The target is the acyl carrier protein of Pseudoxanthomonas.

Target sequence: MPQKQQIKEFILQNFLFSDDPSAVGDQDSLIQGGIIDSTGIHELVFFLEDAFKLQIAAEEMTPANFDTIQTVDAFVSRKLAVAV

Starting minibinder: SREERIKKLVAEVAGISEDNVEVFPFEPGYFRVKYIDKNGIVFYRFLDLTDVPEDASDEELRAKIKEALEKWKREAKERRQ

Here is the predicted structure of the unmutated complex.
């Protein structure tokens, strides 16, 4: 299963409660669009750590890393590249 | 364990199998809850039990868990509207 599709499906199901792929675009701001807030960032981190077996530090939990599906996907790819 | 009690009660309140609920400690009194609902949708949520003693009755714990699940479902309805 493609990594970005997993992230998008999580956003659709957990925050938008939708099965419509057009409900959110890959470059749409999740924060400005009201899709996630501070609680939502923590729930997203839980999903990312569980689904991709990652450890995400508190200082990494920034809007710059999580504002769009595309930036979340890039962040996950960077974490997986350095995982030991 | 407290996690096993929470798992059983989440499953009971949500009307799903215990096999579809996983509970992880996060911080004291805070738990990560992963569950699969009746439609097969996987949810990732936080359960705040910081105001509930570890030796609280199942009735008290169930009431708190029911409140949390109702809040999570209410938020879903509001977003769809």
């Amino acid at each position: 299963m493609p990594q970005k599709q997993q992230i998008k499906e999580f956003i659709l199901q957990n925050f938008l409660f939708s099965d419509d792929p057009s409900a959110v675009g890959d470059q749409d701001s999740l924060i400005q669009g009201g899709i996630i807030d501070s609680t939502g960032i923590h729930e997203l981190v839980f999903f990312l750590e569980d689904a991709f077996k990652l450890q995400i530090a508190a200082e990494e939990m920034t809007p710059a890393n999580f504002d769009t599906i595309q930036t979340v996907d890039a962040f996950v790819s960077r974490k997986l590249a350095v995982a030991v | 364990s407290r996690e096993e009690r929470i798992k059983k009660l989440v499953a009971e309140v949500a009307g799903i199998s215990e096999d579809n609920v996983e509970v992880f400690p996060f911080e004291p009194g805070y738990f990560r809850v992963k569950y699969i609902d009746k439609n097969g949708i996987v949810f990732y949520r936080f359960l705040d039990l910081t105001d509930v003693p570890e030796d609280a009755s199942d009735e008290e714990l169930r009431a708190k868990i029911k409140e949390a699940l109702e809040k999570w479902k209410r938020e879903a309805k509001e977003r769809r509207q």

All structures and binding outcomes here are computed predictions, not measurements.

## Design 1: R45M and F46I

With R45M and F46I in the binder's third strand, predicted affinity is higher. R45 hydrogen-bonds to target N14 and forms a salt bridge with target E43, whereas methionine only grazes the surface. I46 keeps the phenylalanine's packing against target H42 and E43 and adds a backbone hydrogen bond to E43.

In the binder's second helix, W72 and K73 take over from R79 against target F17, and W72 hydrogen-bonds to target E43. These gains may outweigh the lost arginine contacts, though neither change can be credited alone. This design becomes the baseline.

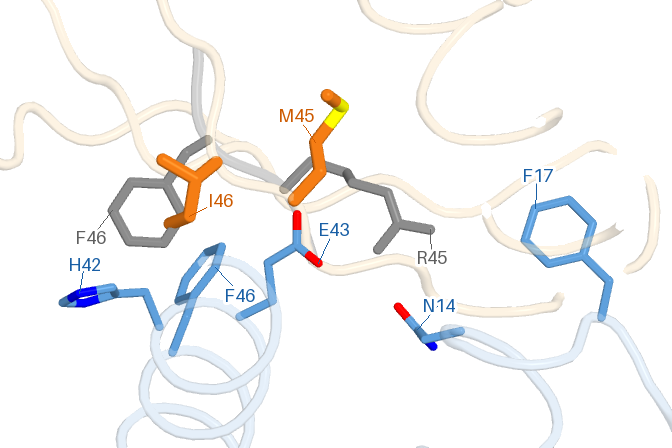
R45M and F46I near target N14, F17, H42, E43 and F46, with old side chains gray, new ones orange and target residues blue. These views use one predicted model apiece and draw its polar contacts as dashes; the discussion ignores those that don't recur across predictions.

## Design 2: Y44V and I46E

Changing the same strand with Y44V and I46E makes binding far less likely, by the model. Baseline Y44 lies against target F10, F46, F47 and D50 and hydrogen-bonds to D50. Valine lacks both its reach and its hydroxyl, while E46 would bring negative charge toward target E43. Either could hurt, but the variant has no reliable modelled placement to check.

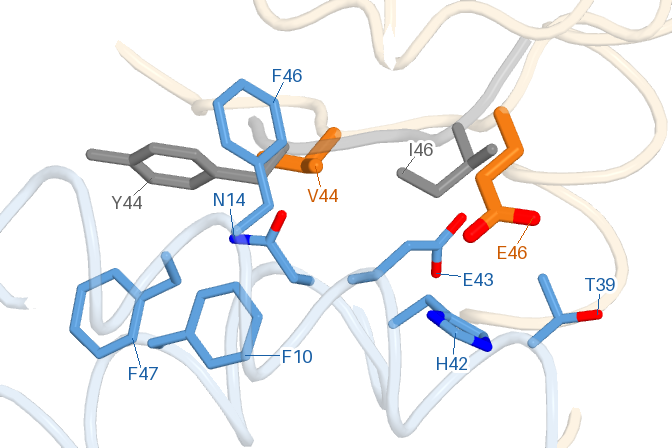
Y44V and I46E overlaid on the baseline pose, with target F10, N14, T39, H42, E43, F46 and F47.

## Design 3: F24M and R32P

F24M in the first strand and R32P in the second are expected to give a much weaker binder. Both original residues touch target F46, and R32 also pairs with target E49. The new contacts are uncertain, but proline cannot form that salt bridge and, lacking a backbone NH, may disrupt the sheet.

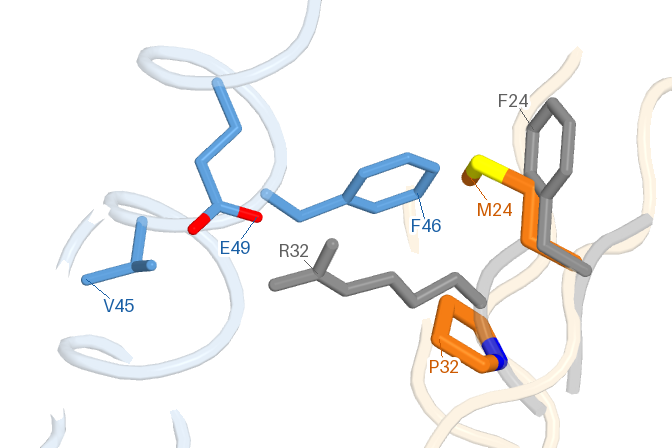
F24M and R32P overlaid on the baseline pose, with target V45, F46 and E49.

## Design 4: R32H and F43D

Pairing R32H with third-strand F43D lowers predicted affinity sharply. No dependable complex emerges, so the explanation rests on the baseline. Histidine, shorter and mostly neutral, is probably a poor substitute for arginine beside target E49. Aspartate removes the ring that rests against target N14 and F17.

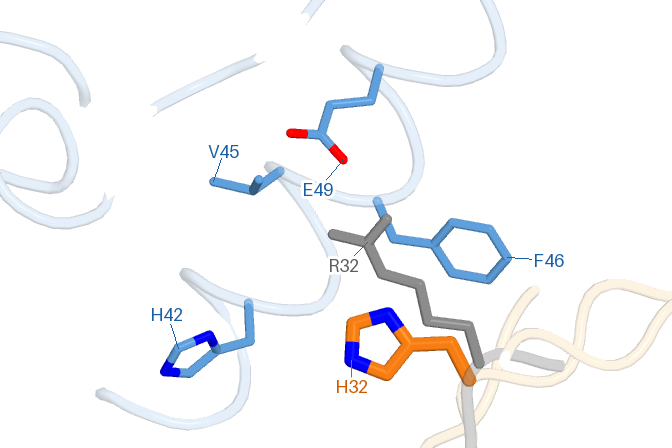
R32H overlaid on the baseline pose, with target H42, V45, F46 and E49.

## Design 5: K34R and K73E

K34R in the second strand and K73E in the second helix leave predicted affinity about the same. Arginine preserves the contact with target F46 and the salt bridge to target D50. E73 still leans on target F17, suggesting that this contact needs no positive charge. Elsewhere, binder R79 gains contact with target L16, while binder V42 and W72 lose hydrogen bonds. Neither change is kept.

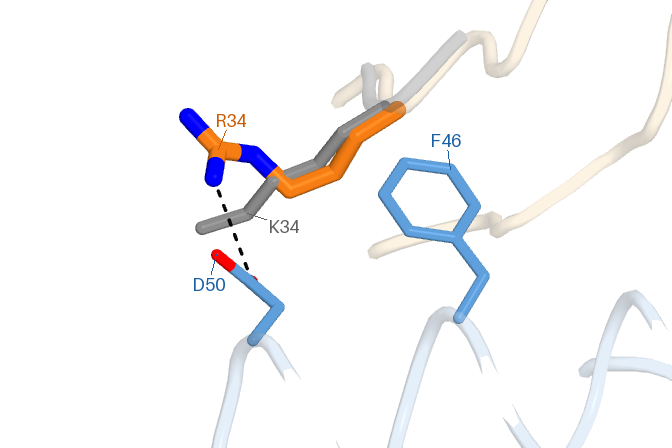
K34R beside target F46 and D50.

## Design 6: A76S and R80Q

The model rates binding far less likely with A76S and R80Q in the second helix. Serine still touches target F17, and glutamine retains hydrogen bonds to the backbone of target L16 and F17, losing only the arginine's packing against L16. A hydroxyl may be unwelcome beside the aromatic ring, but these small differences do not explain so large a drop.

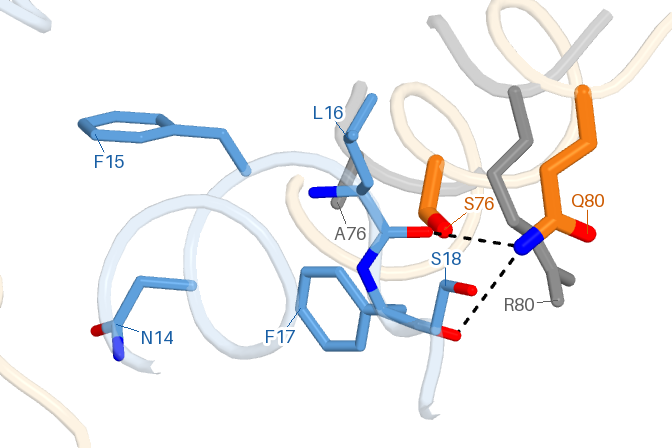
A76S and R80Q beside target N14, F15, L16, F17 and S18.

## Design 7: F24W and A76M

Enlarging two side chains with F24W and A76M gives lower predicted affinity. Tryptophan keeps the contact with target F46. Methionine reaches beyond target F17 to N14 and F15, and binder R79 gains a salt bridge to target D37. However, binder I46 loses its packing and hydrogen bond with target E43, and R79 loses its bond to target F15. The extra bulk may disturb how the binder sits.

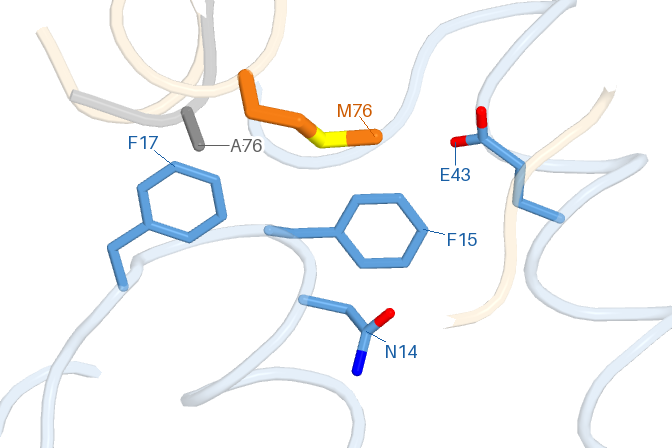
A76M with target N14, F15, F17 and E43.

## Design 8: K34M and R79M

A much weaker binder is expected from K34M in the second strand and R79M in the second helix. In the baseline, K34 pairs with target D50, and R79 hydrogen-bonds to the backbone of target F15 and I35. Methionine side chains can do neither, a plausible cause, although the model cannot place this variant with confidence.

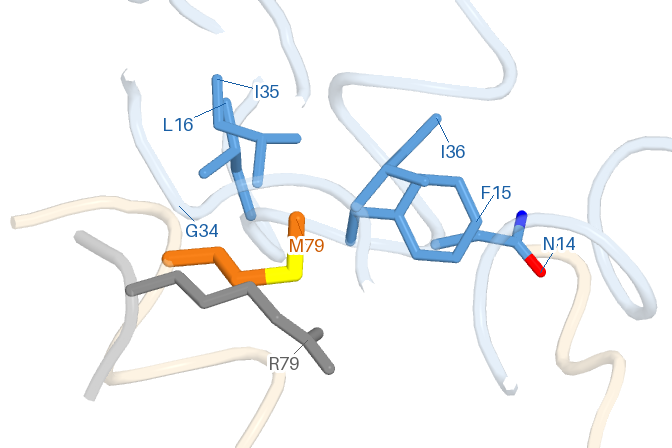
R79M overlaid on the baseline pose, with target N14, F15, L16, G34, I35 and I36.

## Design 9: F26R and A76E

With F26R in the first strand and A76E in the second helix, predicted affinity falls steeply. Position 26 trades packing against target H42 for a salt bridge to target E49. Unlike alanine, E76 makes no lasting contact, and target F17 loses binder K73 while gaining E75 and R79. A charged group probably fits poorly where alanine meets that ring, though its effect is not isolated.

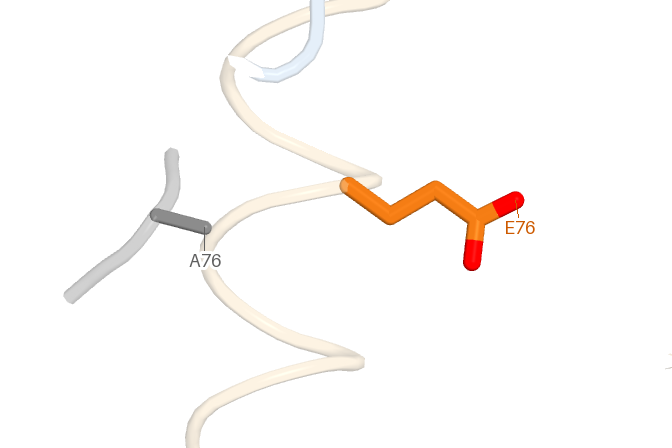
A76E with the baseline binder overlaid on the new pose and no target residue near enough to draw.

## Design 10: Y44V and I46K

The third-strand pair Y44V and I46K is far less likely to bind, by the model. Lysine could in principle complement target E43, but no trustworthy arrangement is found. Designs 2 and 10 put opposite charges at position 46 and fare alike. This points toward the shared loss of Y44, although position 46 may also disfavor either charge.

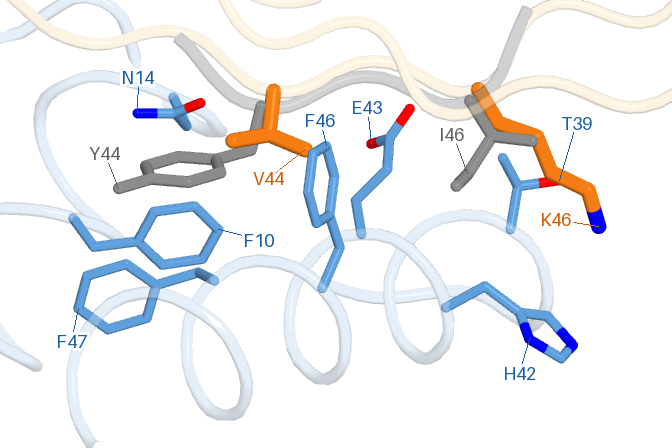
Y44V and I46K overlaid on the baseline pose, with target F10, N14, T39, H42, E43, F46 and F47.

## Design 11: W72E and R80N

Predicted affinity is much lower after W72E and R80N in the second helix. Tryptophan touches target F17 and hydrogen-bonds to target E43, whereas glutamate puts a like charge near E43 and probably repels it. N80 keeps the arginine's contacts with target L16 but loses the bond to the F17 backbone. Binder K73 also leaves F17.

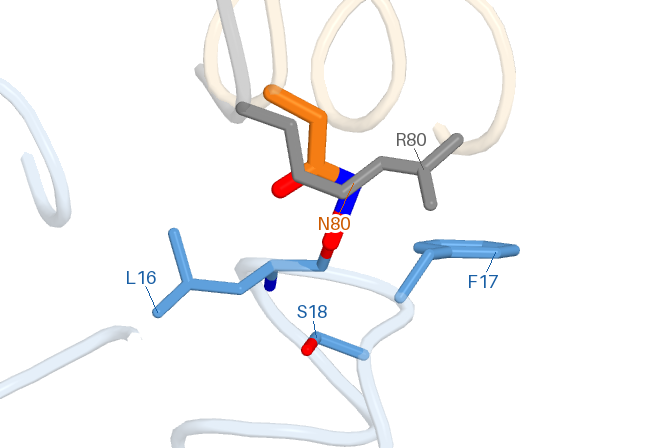
R80N beside target L16, F17 and S18.

## Design 12: Y44E and M45Y

Y44E and M45Y, adjacent in the third strand, are expected to weaken binding greatly. The variant's placement is unresolved, but glutamate would replace a ring amid target phenylalanines with a charge close to target D50. Neighboring strand side chains point in opposite directions, so Y45 is unlikely to stand in for Y44.

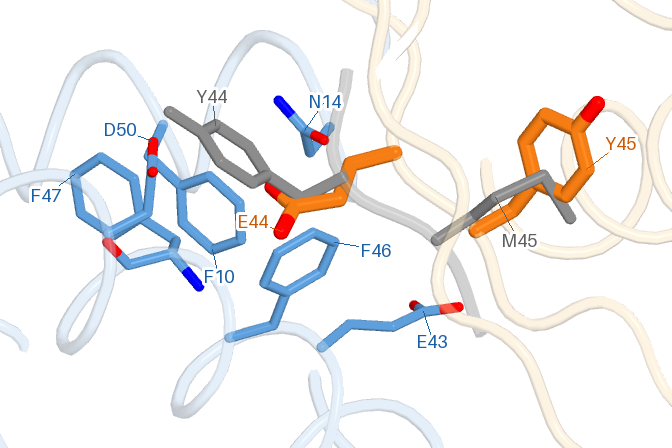
Y44E and M45Y overlaid on the baseline pose, with target F10, N14, E43, F46, F47 and D50.

## Design 13: K73M and R79S

Introducing K73M and R79S into the second helix makes binding much less likely, by the model. M73 loses the lysine's contact with target F17. Serine only brushes target L16 and F17 and seems too short for the arginine's bonds to the backbone of target F15 and I35. In the sheet, binder F26 leaves target H42, and binder I46 loses its bond to target E43.

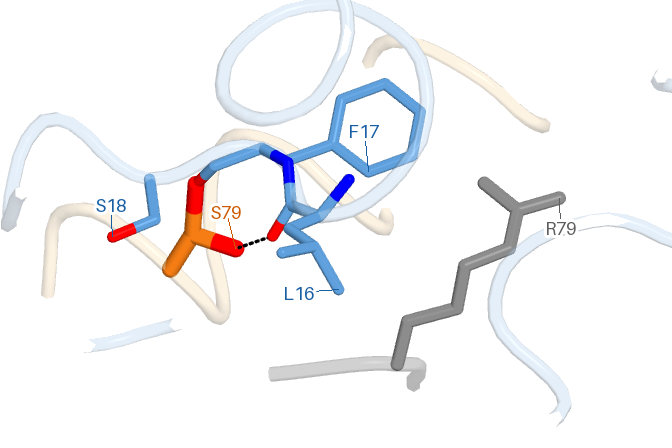
R79S near target L16, F17 and S18, with the baseline binder overlaid on the new pose.

## Design 14: I46Y and W72P

I46Y in the third strand and W72P in the second helix are expected to give a stronger binder. Tyrosine keeps the isoleucine's contacts with target H42 and E43, including the backbone hydrogen bond, and extends to T39. Proline still touches target F17 but gives up the tryptophan's bond to E43. Binder R79 shifts a hydrogen bond from target I35 to G34, and binder F26 loses its packing against target H42.

A ring with a polar tip may suit this polar stretch of target helix. Proline often strains helices, and its separate contribution here is unknown. Both changes enter the baseline.

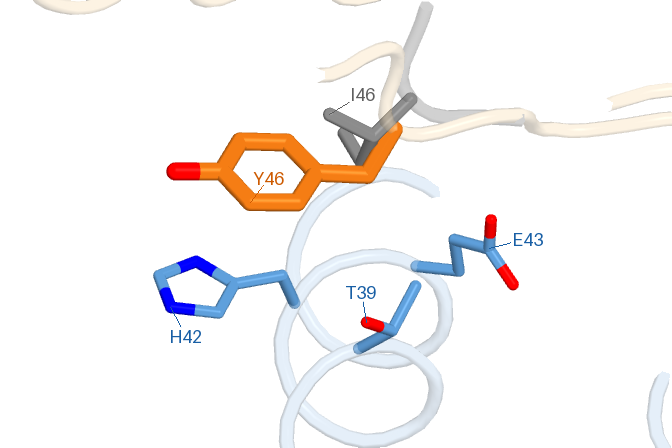
I46Y against target T39, H42 and E43.

## Design 15: I41Q and M45N

Relative to the new baseline, third-strand I41Q and M45N give far lower predicted affinity. I41 rests against target Q13, which glutamine scarcely touches, while position 45 remains marginal to the interface. The binder shifts, losing hydrogen bonds from V42, R79 and R80 to target N14, G34 and L16, respectively. The hydrophobic originals may help hold the strand in position.

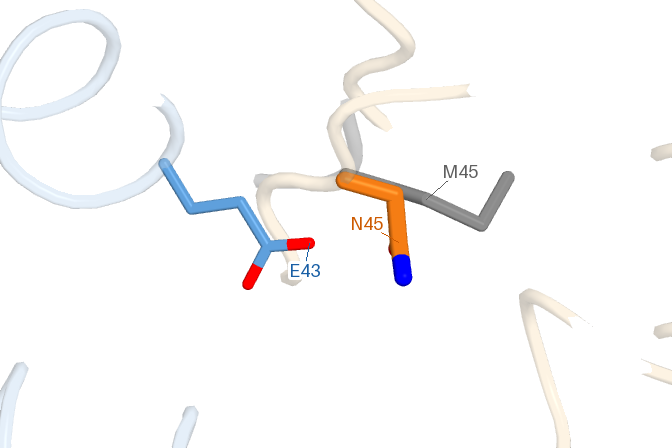
M45N near target E43.

## Design 16: F26V and F43Y

Predicted affinity is essentially unchanged by F26V in the first strand and F43Y in the third. F26 now only skims target H42, so valine's lack of contact probably costs little. Y43 meets target N14 and F17 as phenylalanine does. The baseline is retained.

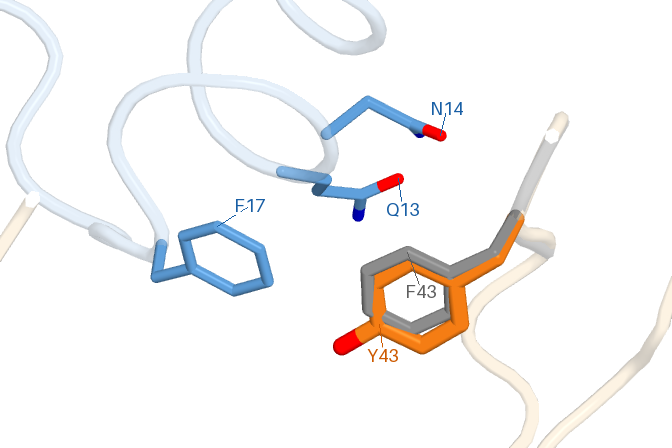
F43Y beside target Q13, N14 and F17.

## The resulting binder

The best is design 14, which carries R45M, F46Y and W72P relative to the start and has far higher predicted affinity.

Final sequence: SREERIKKLVAEVAGISEDNVEVFPFEPGYFRVKYIDKNGIVFYMYLDLTDVPEDASDEELRAKIKEALEKPKREAKERRQ

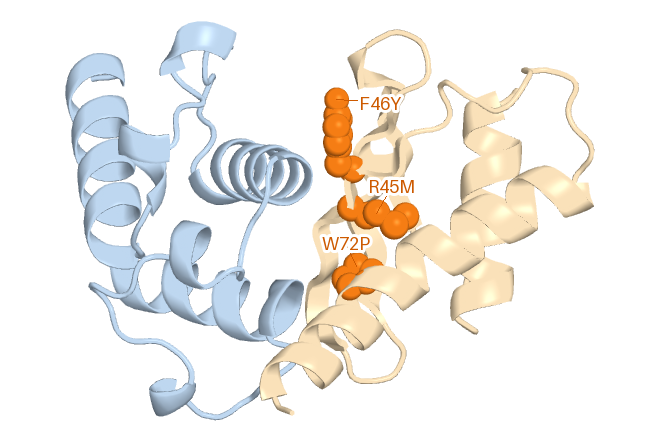
The final complex, with the target pale blue, the binder pale orange and side chains that differ from the start as orange spheres.

The predictions favor a sheet that covers the target's exposed phenylalanines and pairs with the acidic residues beside them. Binder Y44 appears central, meeting target F10, F46, F47 and D50, while binder F24 also covers target F46. Binder R32 and a lysine or arginine at 34 complement target E49 and D50. Along the third strand, the favored pattern is hydrophobic at 41 and 45, aromatic at 43 and tyrosine at 46, with backbone hydrogen bonds to target N14 and E43.

On the binder's second helix, the predictions favor a small nonpolar residue at 76 against target F17, and arginines at 79 and 80 that reach the target's backbone. Positions 26 and 73 appear more tolerant in some combinations.

The predictions disfavor losing the Y44 ring, placing acids near target E43 or D50, putting proline in the second strand, removing the basic side chains at 32, 34, 79 or 80, and making position 76 bulky or polar. Because every design changes two residues, these preferences for individual positions remain inferences.